An isoleucine sits at the centre of this binding site, its side chain projecting from a beta strand into the binder's hydrophobic residues. It belongs to the target, a TonB C-terminal domain-containing protein from Bacteroidota.

Target sequence: MKYFIAICLFTFFGTSYAQEEKVETPQIAIRIDLGETINLEGAQITFAEVLEDSRCPTDVQCVWAGRARVLILVSEPDKPEVSKEVIFGQVMQNEVKDMLLLLKEEYVIKAINIAPYPKEPGEELEYSILIRKSKKKDQ

Starting design, a 90-residue minibinder: RLVDIIILVENEENNPIFVVVVDPDDEEDMEELQEVLEQLAEHLSPEQVQELLEELDEVFESVSSRNNRRRRRRFRKFLRELLERLRERW

In silico complex, binder last:
Amino acid sequence: MKYFIAICLFTFFGTSYAQEEKVETPQIAIRIDLGETINLEGAQITFAEVLEDSRCPTDVQCVWAGRARVLILVSEPDKPEVSKEVIFGQVMQNEVKDMLLLLKEEYVIKAINIAPYPKEPGEELEYSILIRKSKKKDQ
Amino acid sequence: RLVDIIILVENEENNPIFVVVVDPDDEEDMEELQEVLEQLAEHLSPEQVQELLEELDEVFESVSSRNNRRRRRRFRKFLRELLERLRERW
């Protein structure tokens, strides 16, 4: 039962209510494992490669937080494949943090998160990313 | 083939995260999904529950292939029946 932990966390969250806190509507995201291709709205989205992961492991003190930089491929029917580099974390002085994967008239698809976060230096990670489709009117 | 759908419960740190697999042909997955949605619904307004279920339906439709028409019907029926059940409590 790979989702049992999530249920327990929800129960704990509920008991933490201060009764003055507003609860936001949960959002829906899609997980893509490294090397996986999914279809979303007729487009293929591939988590192709982790180009860099310099994030500071939780067991270590670092002078900078670092980042993960990944390659995502987006292929629409009858269009050339587009390569997107996405950075999770710190960007360089001349870089802009851009999570946009696909821009359509009625919706956008953006990268949200990368998991897991490293615990130990040199740890091999089973990477996955989260993406989300949003309507432009609601966002 | 099947896509992991994540339900994000946002706080200041974006924790906790609920991960569900939506497979209308898998009774165990659908029972787990129902339990998660019913627990979330206890802490959400009726409008929020409707928004959540509508988004879930849209996402599943967006990731379903055209060869999965039966699965799409089953999922939509599941969401409709869940919403009706929850409305009796409102």
């Amino acid at each position: 039962m790979k989702y049992f932990i999530a249920i327990c966390l929800f129960t704990f969250f509920g008991t933490s209510y201060a009764q003055e806190e507003k609860v936001e509507t949960p959002q829906i995201a899609i997980r893509i494992d490294l090397g996986e291709t999914i279809n979303l709205e007729g487009a293929q989205i591939t988590f192709a490669e982790v180009l860099e992961d310099s994030r500071c492991p939780t067991d270590v003190q670092c002078v900078w937080a670092g980042r993960a930089r990944v390659l995502i491929l987006v292929s629409e029917p009858d269009k050339p494949e587009v390569s997107k580099e996405v950075i999770f974390g710190q960007v360089m002085q001349n870089e802009v943090k851009d999570m946009l994967l696909l821009l359509k008239e009625e919706y956008v698809i953006k990268a949200i998160n990368i998991a897991p976060y490293p615990k130990e230096p040199g740890e091999e990670l089973e990477y996955s990313i989260l993406i989300r489709k949003s309507k432009k009117k609601d966002q | 083939r099947l896509v992991d759908i994540i339900i994000l419960v946002e706080n200041e740190e974006n924790n906790p995260i609920f991960v569900v697999v939506v497979d209308p042909d898998d009774e165990e997955d659908m029972e787990e999904l129902q339990e998660v949605l019913e627990q979330l619904a206890e802490h959400l307004s009726p409008e929020q529950v409707q928004e959540l279920l509508e988004e879930l339906d849209e996402v599943f439709e967006s990731v379903s292939s055209r060869n999965n028409r039966r699965r799409r019907r089953r999922f939509r029926k599941f969401l409709r029946e869940l919403l009706e059940r929850l409305r009796e409590r409102w």

All structures and binding changes described here come from computation, with none measured at the bench.

That isoleucine is target Ile28. At the start, the binder's first strand and the loop before it run alongside, with binder Asp4, Ile6 and Leu8 making backbone hydrogen bonds to target Arg31, Ala29 and Gln27, respectively. The binder's second helix covers Ile28 and stretches from target Thr25 to Glu41. Each design is made from the incumbent, the best design so far, and compared with it.

## Design 1: positions 20, 39 and 52

Changing binder Val20 to Leu, Gln39 to Glu and Leu52 to Tyr is predicted to weaken binding greatly. Leu52, on the second helix, rests against target Pro26 and Ile28, while the other two positions have little contact before or after. The tyrosine keeps those partners, reaches target Thr25 and hydrogen-bonds to the Pro26 backbone. However, the binder shifts, parting its Ile7 from target Ile28 and breaking its Asp4 backbone bond to target Arg31. The ring may be too bulky here, though its effect is not isolated.

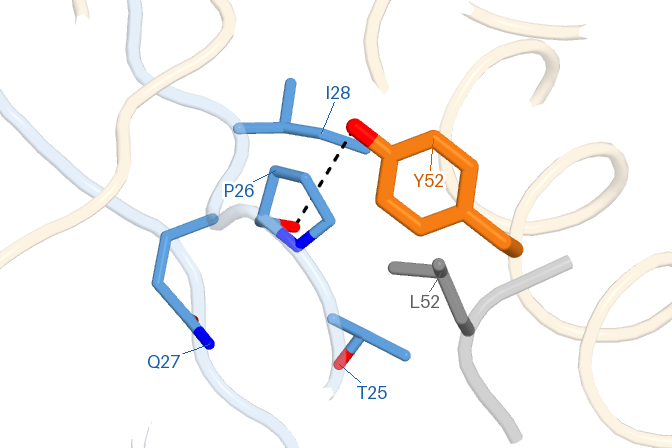
Binder Leu52 to Tyr beside target Thr25, Pro26 and Ile28, with the old side chain gray, the new one orange and target residues blue. These views use one predicted model apiece and draw its polar contacts as dashes; the text follows the consensus of the predictions, so the two can differ.

## Design 2: positions 63 and 64

With Val63 to Leu and Ser64 to Gln, predicted binding is stronger. At the end of the second helix, Val63 only grazes target Ile30, Asn39 and Leu40, whereas the longer leucine settles against Ile30 and Leu40. The pose adjusts, and binder Val3 meets target Ile38. Position 64 has no lasting contact in either form, so better hydrophobic packing at 63 is the likelier cause. Both substitutions enter the incumbent.

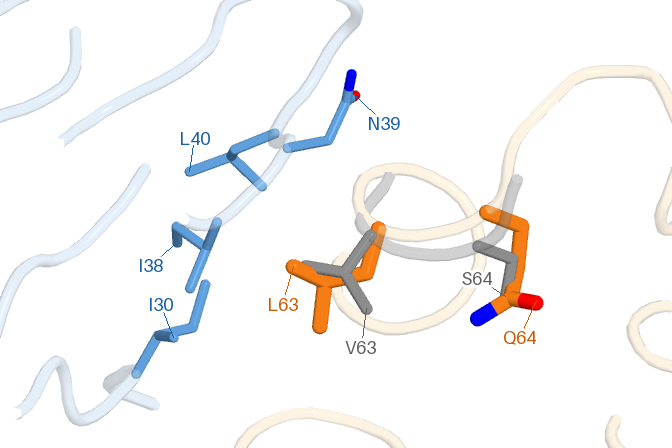
Binder Val63 to Leu and Ser64 to Gln, with target Ile30, Ile38, Asn39 and Leu40.

## Design 3: positions 7, 48 and 56

Ile7 to Gln, Gln48 to Asn and Leu56 to Tyr give a much poorer predicted binder. Asn48 still hydrogen-bonds to the target Val23 backbone and also bonds to target Thr25, and Tyr56 stays on target Ile28. The polar Gln7, however, leaves Ile28, and binder Asp4 loses target Arg31 as the pose moves. Disturbed packing around Ile28 plausibly outweighs the contacts gained elsewhere.

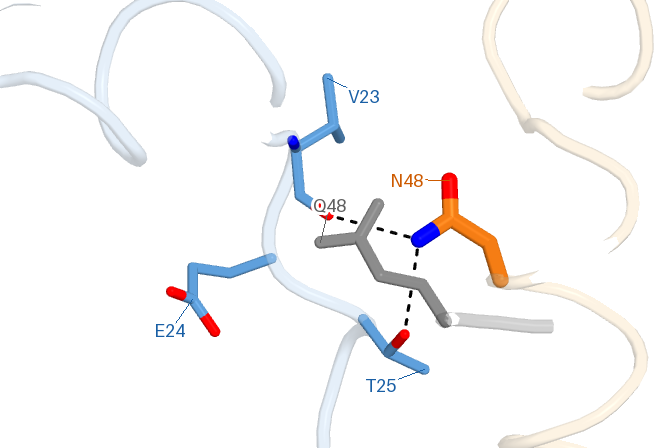
Binder Gln48 to Asn, with target Val23, Glu24 and Thr25.

## Design 4: positions 7, 8, 12 and 63

Ile7 to Val, Leu8 to Val, Glu12 to Ile and Leu63 to Tyr send computed binding sharply down. The shorter Val7 only brushes target Ile28, and Val8 keeps its backbone bond to target Gln27 but loses target Ala29 and Leu130. Ile12 adds little, while Tyr63 keeps target Ile30 and trades target Leu40 for Ile38. Thinner packing along the strand and a large ring at 63 could both contribute.

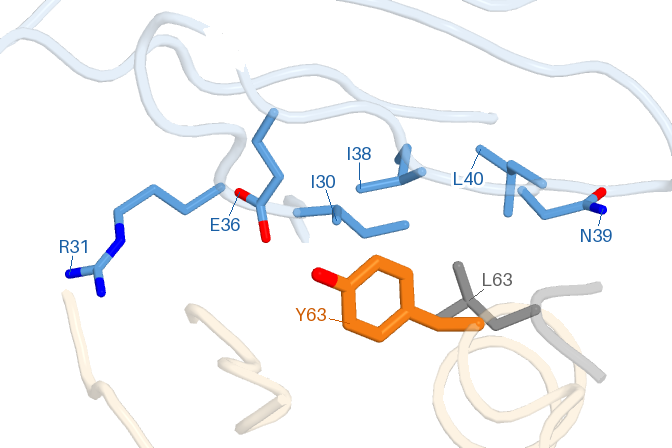
Binder Leu63 to Tyr near target Ile30, Ile38 and Leu40.

## Design 5: positions 5, 8, 52 and 56

After Ile5 to Tyr, Leu8 to Trp, Leu52 to Ser and Leu56 to Val, predicted binding is far weaker. The binder cannot be placed reliably, so there are no new contacts to read. In the incumbent, Leu52 and Leu56 cover target Ile28, and shrinking both probably strips that cover. Tryptophan may also crowd the space by target Ala29 and Leu130.

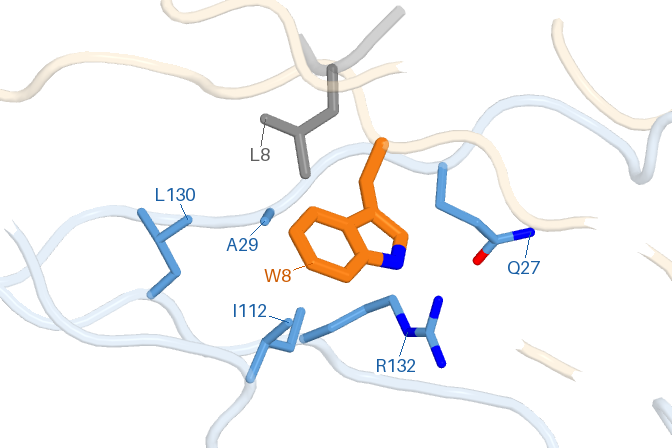
Binder Leu8 to Trp, with target Gln27, Ala29 and Leu130.

## Design 6: positions 5 and 26

Substituting binder Ile5 to Arg and Asp26 to Asn is predicted to weaken binding. Position 26 has no steady contact either way. Ile5, in the opening loop, hardly meets the target, whereas Arg5 forms salt bridges with target Asp33 and Glu36 and a backbone bond to the like-charged Arg31. The strand pairing slips by one residue, so binder Ile7 and Val9 now bond to target Ala29 and Gln27. Charge repulsion or the altered pairing may cancel the benefit of the salt bridges.

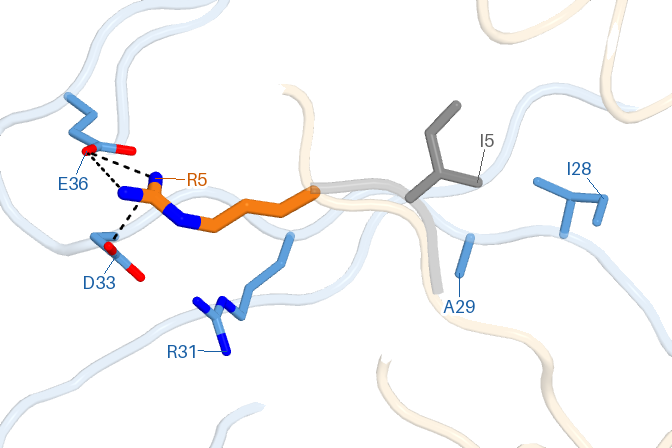
Binder Ile5 to Arg near target Arg31, Asp33 and Glu36.

## Design 7: positions 7, 12 and 63

The design with Ile7 to Lys, Glu12 to Ile and Leu63 to Ile is a far poorer predicted binder. Lys7 gives up target Ile28, Ile12 finds no partner, and Ile63 holds target Ile30 but not Leu40. The binder moves and loses its backbone bonds to target Ala29 and Arg31. A charge is costly to bury, which makes lysine a reasonable suspect, although the lost packing at 63 may matter too.

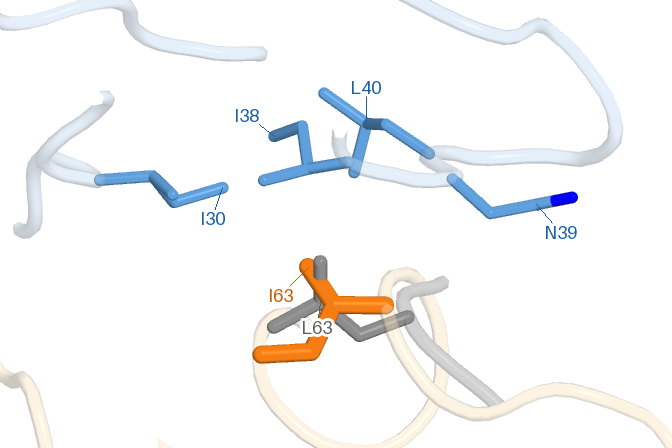
Binder Leu63 to Ile, with target Ile30, Ile38, Asn39 and Leu40.

## Design 8: positions 56 and 62

With Leu56 to Asn and Ser62 to Tyr, computed binding goes down steeply. No trustworthy arrangement of the complex emerges. In the incumbent, Leu56 lies on target Ile28 and Ser62 hydrogen-bonds to target Glu41 and Lys133. A polar amide in the hydrophobic patch, a bulky ring in the serine's place, or both could be responsible.

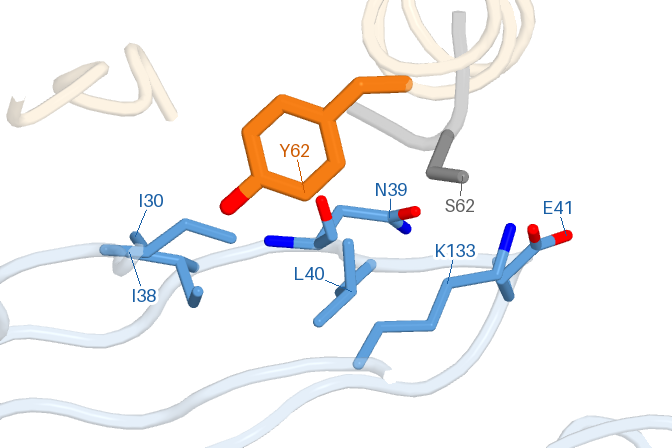
Binder Ser62 to Tyr, overlaid on the incumbent's pose, near target Leu40, Glu41 and Lys133.

## Design 9: positions 8, 50, 55 and 59

Together, Leu8 to Val, Gln50 to Glu, Glu55 to Asp and Val59 to Thr are predicted to strengthen binding. On the second helix, the shorter Asp55 preserves the hydrogen bond to the target Ile28 backbone and the salt bridge to target Arg132. Thr59, shaped much like valine, still lies against target Ile28 and Ile30, and position 50 remains out of contact. Val8 leans on target Gln27 instead of Ala29 and Leu130, and binder Glu51 gains packing on target Thr25.

These modest differences do not clearly explain the gain, but they show that Val8, also present in design 4, can be tolerated. All four substitutions are carried forward.

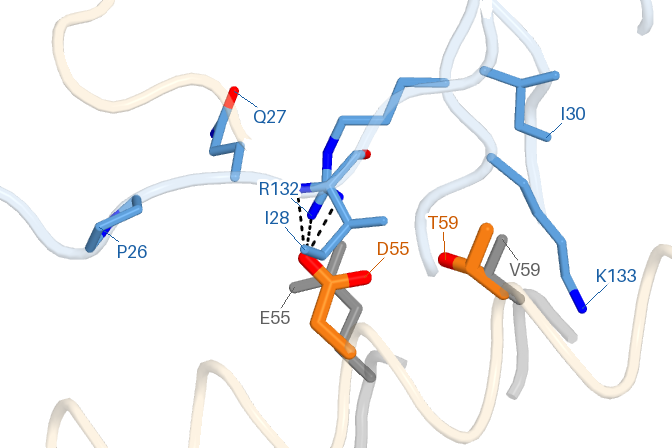
Binder Glu55 to Asp and Val59 to Thr near target Ile28, Ile30 and Arg132.

## Design 10: positions 10, 19 and 27

Changing binder Glu10 to Val, Val19 to Gln and Glu27 to Pro yields a better predicted binder. Glu10 has no stable partner in the incumbent, but Val10 lies against target Gln27 and bonds to its backbone. On the second strand, Gln19 turns a glancing contact with target Arg31 into packing and a hydrogen bond. Binder position 27 stays off the interface.

The pairing slides by two residues: binder Ile6 replaces Asp4 opposite target Arg31, and binder Val8 bonds to target Ala29 and reaches Leu130. Side chains alternate faces along a strand, so a two-residue slide keeps each on its original face, unlike the slip in design 6. Valine's preference for strands and the new glutamine bond may both help. This design becomes the incumbent.

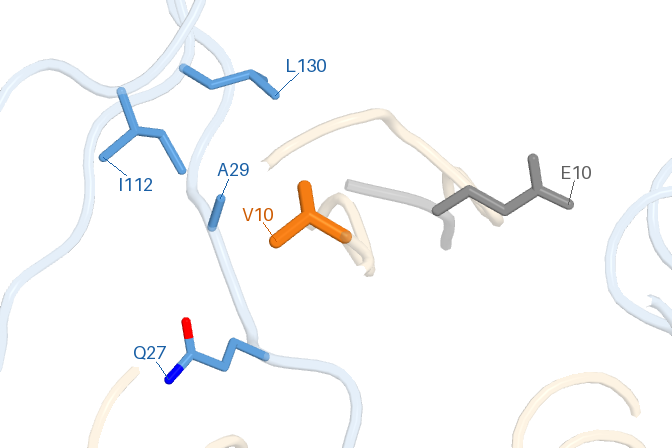
Binder Glu10 to Val, with target Gln27, Ala29, Ile112 and Leu130.

## Design 11: positions 13 and 62

Glu13 to Gln and Ser62 to Ala leave predicted binding about the same, and the incumbent stays. Loop position 13 engages nothing on the target. Ala62 loses the hydroxyl's bonds to target Glu41 and Lys133 but retains the backbone bond and packing with Glu41, suggesting that the hydroxyl is dispensable.

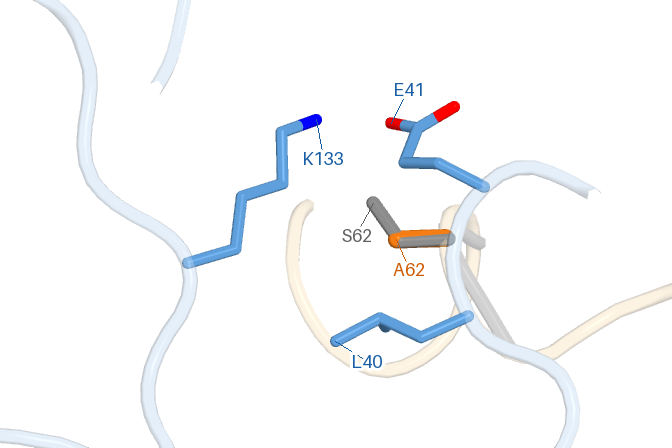
Binder Ser62 to Ala, with target Leu40, Glu41 and Lys133.

## Design 12: positions 18, 19, 58 and 62

Phe18 to Tyr, Gln19 to Ala, Glu58 to Asp and Ser62 to Tyr make predicted binding much weaker. Ala19 loses target Arg31, Asp58 loses the salt bridge to target Lys135, and position 18 remains unengaged. Tyr62 keeps the backbone bond to target Glu41 and spreads over Leu40, Glu41 and Lys133, without the serine's side-chain bonds. Since alanine does without those bonds too, the ring's bulk or the losses at 19 and 58 are likelier causes.

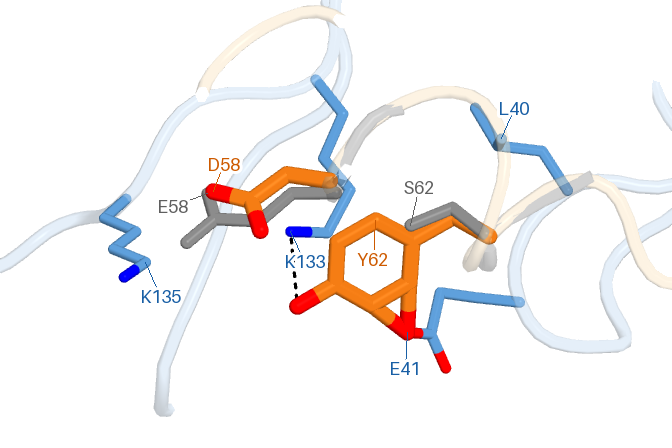
Binder Ser62 to Tyr and Glu58 to Asp, with target Leu40, Glu41, Lys133 and Lys135.

## Design 13: positions 18, 58 and 74

With Phe18 to Gly, Glu58 to Asp and Arg74 to Lys, computed binding is essentially unchanged, and none is retained. Positions 18 and 74 lie outside the interface. The shorter Asp58 only skims target Lys135, which suggests that losing this salt bridge does not by itself explain design 12.

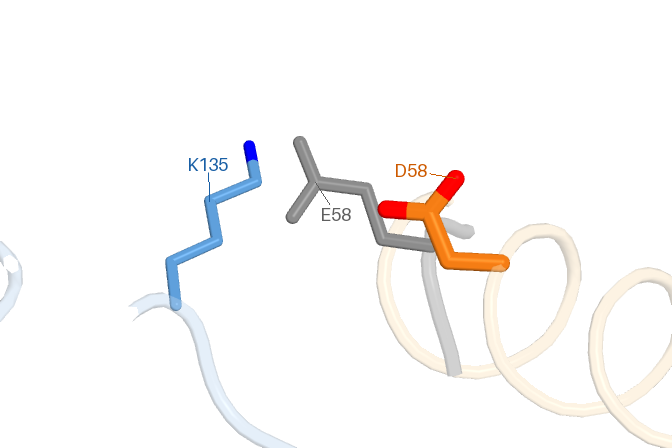
Binder Glu58 to Asp beside target Lys135.

## Design 14: positions 8, 19, 39 and 48

The binder substitutions Val8 to Ile, Gln19 to Asn, Gln39 to Asn and Gln48 to Glu are predicted to weaken binding severely. Ile8 loses the backbone bond to target Ala29 and the contact with Leu130, and Asn19 scarcely reaches target Arg31. In the shifted pose, binder Glu48 and Glu51 no longer hydrogen-bond to target Thr25, while position 39 stays clear. Each change looks conservative, but together they appear to loosen both strand and helix.

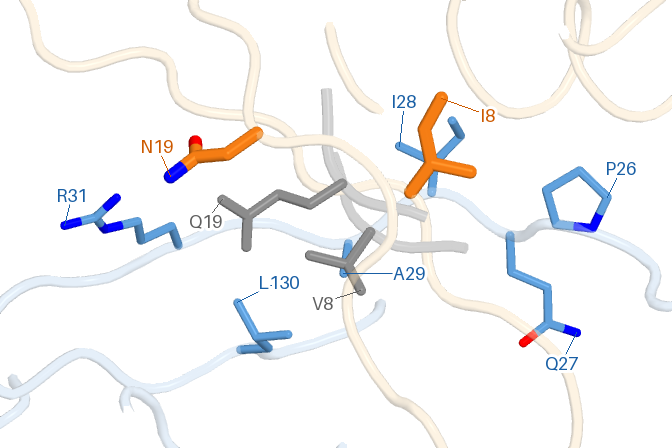
Binder Val8 to Ile and Gln19 to Asn near target Gln27, Ala29, Arg31 and Leu130.

## Design 15: positions 1, 18 and 62

Arg1 to Gly, Phe18 to Gly and Ser62 to Ala give a comparable predicted binder, so the incumbent stands. Neither glycine replaces a lasting target contact. Ala62 again keeps its backbone bond and packing with target Glu41, supporting the idea that a small side chain suffices.

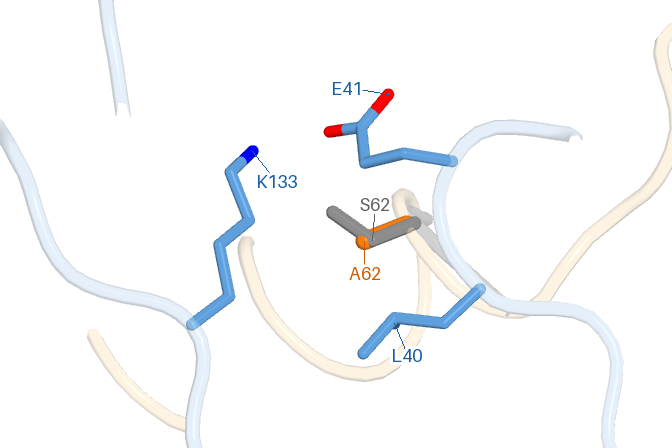
Binder Ser62 to Ala beside target Leu40, Glu41 and Lys133.

## Design 16: positions 43, 51 and 58

After His43 to Glu, Glu51 to Asp and Glu58 to Asp, predicted binding holds roughly level, and the incumbent is kept. Glu43, on the first helix, makes faint contact with target Val23. Asp51 gives up the hydrogen bond and packing with target Thr25, while Asp58 this time maintains the salt bridge to target Lys135. The exact length of these two acids seems to matter little.

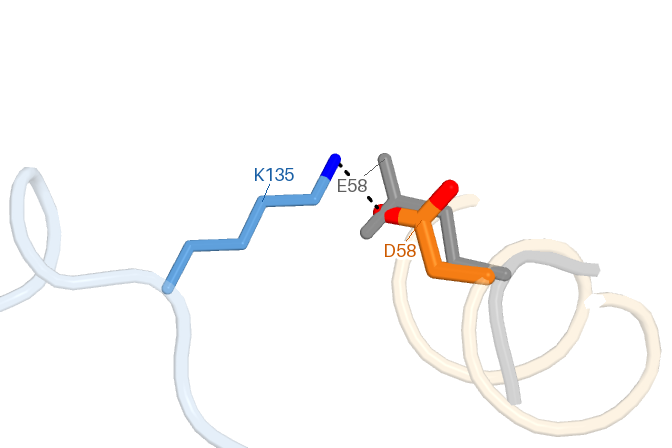
Binder Glu58 to Asp, with target Lys135.

## The resulting binder

Design 10 is the best overall and a far better predicted binder than the start. It carries Leu8 to Val, Glu10 to Val, Val19 to Gln, Glu27 to Pro, Gln50 to Glu, Glu55 to Asp, Val59 to Thr, Val63 to Leu and Ser64 to Gln, and its interface is modelled with confidence.

Final sequence: RLVDIIIVVVNEENNPIFQVVVDPDDPEDMEELQEVLEQLAEHLSPEQVEELLEDLDETFESLQSRNNRRRRRRFRKFLRELLERLRERW

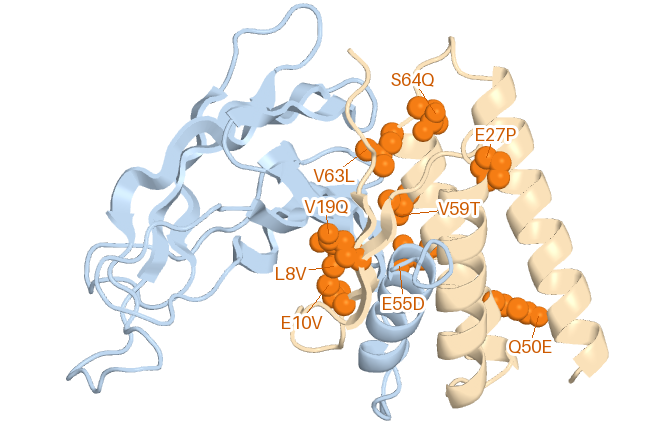
The whole final complex, with the target pale blue, the binder pale orange and side chains that differ from the start as orange spheres.

## What this target wants

The predictions favor a binder strand paired with the target's backbone, with binder Ile6, Val8 and Val10 opposite target Arg31, Ala29 and Gln27. A glutamine at binder position 19 reaches Arg31 as well, where alanine and asparagine fall short.

They also favor aliphatic cover for target Pro26, Ile28 and Ile30, supplied by binder Ile7, Val9, Leu44, Leu52, Leu56 and Leu63 with help from Thr59. Of the residues tried at 63, only leucine sits firmly against target Leu40. Around this core, binder Gln48 bonds to target Thr25, an acid at 55 pairs with target Arg132, and serine or alanine at 62 fits against target Glu41. Binder positions 51 and 58 accept either acid.

The predictions disfavor designs with polar or charged residues at binder positions 7, 52 and 56, or tyrosine at 52, 56, 62 and 63. Because these substitutions always come with others, each warning is an inference. The broad pattern favors keeping the strand paired and target Ile28 snugly covered over adding contacts at the rim.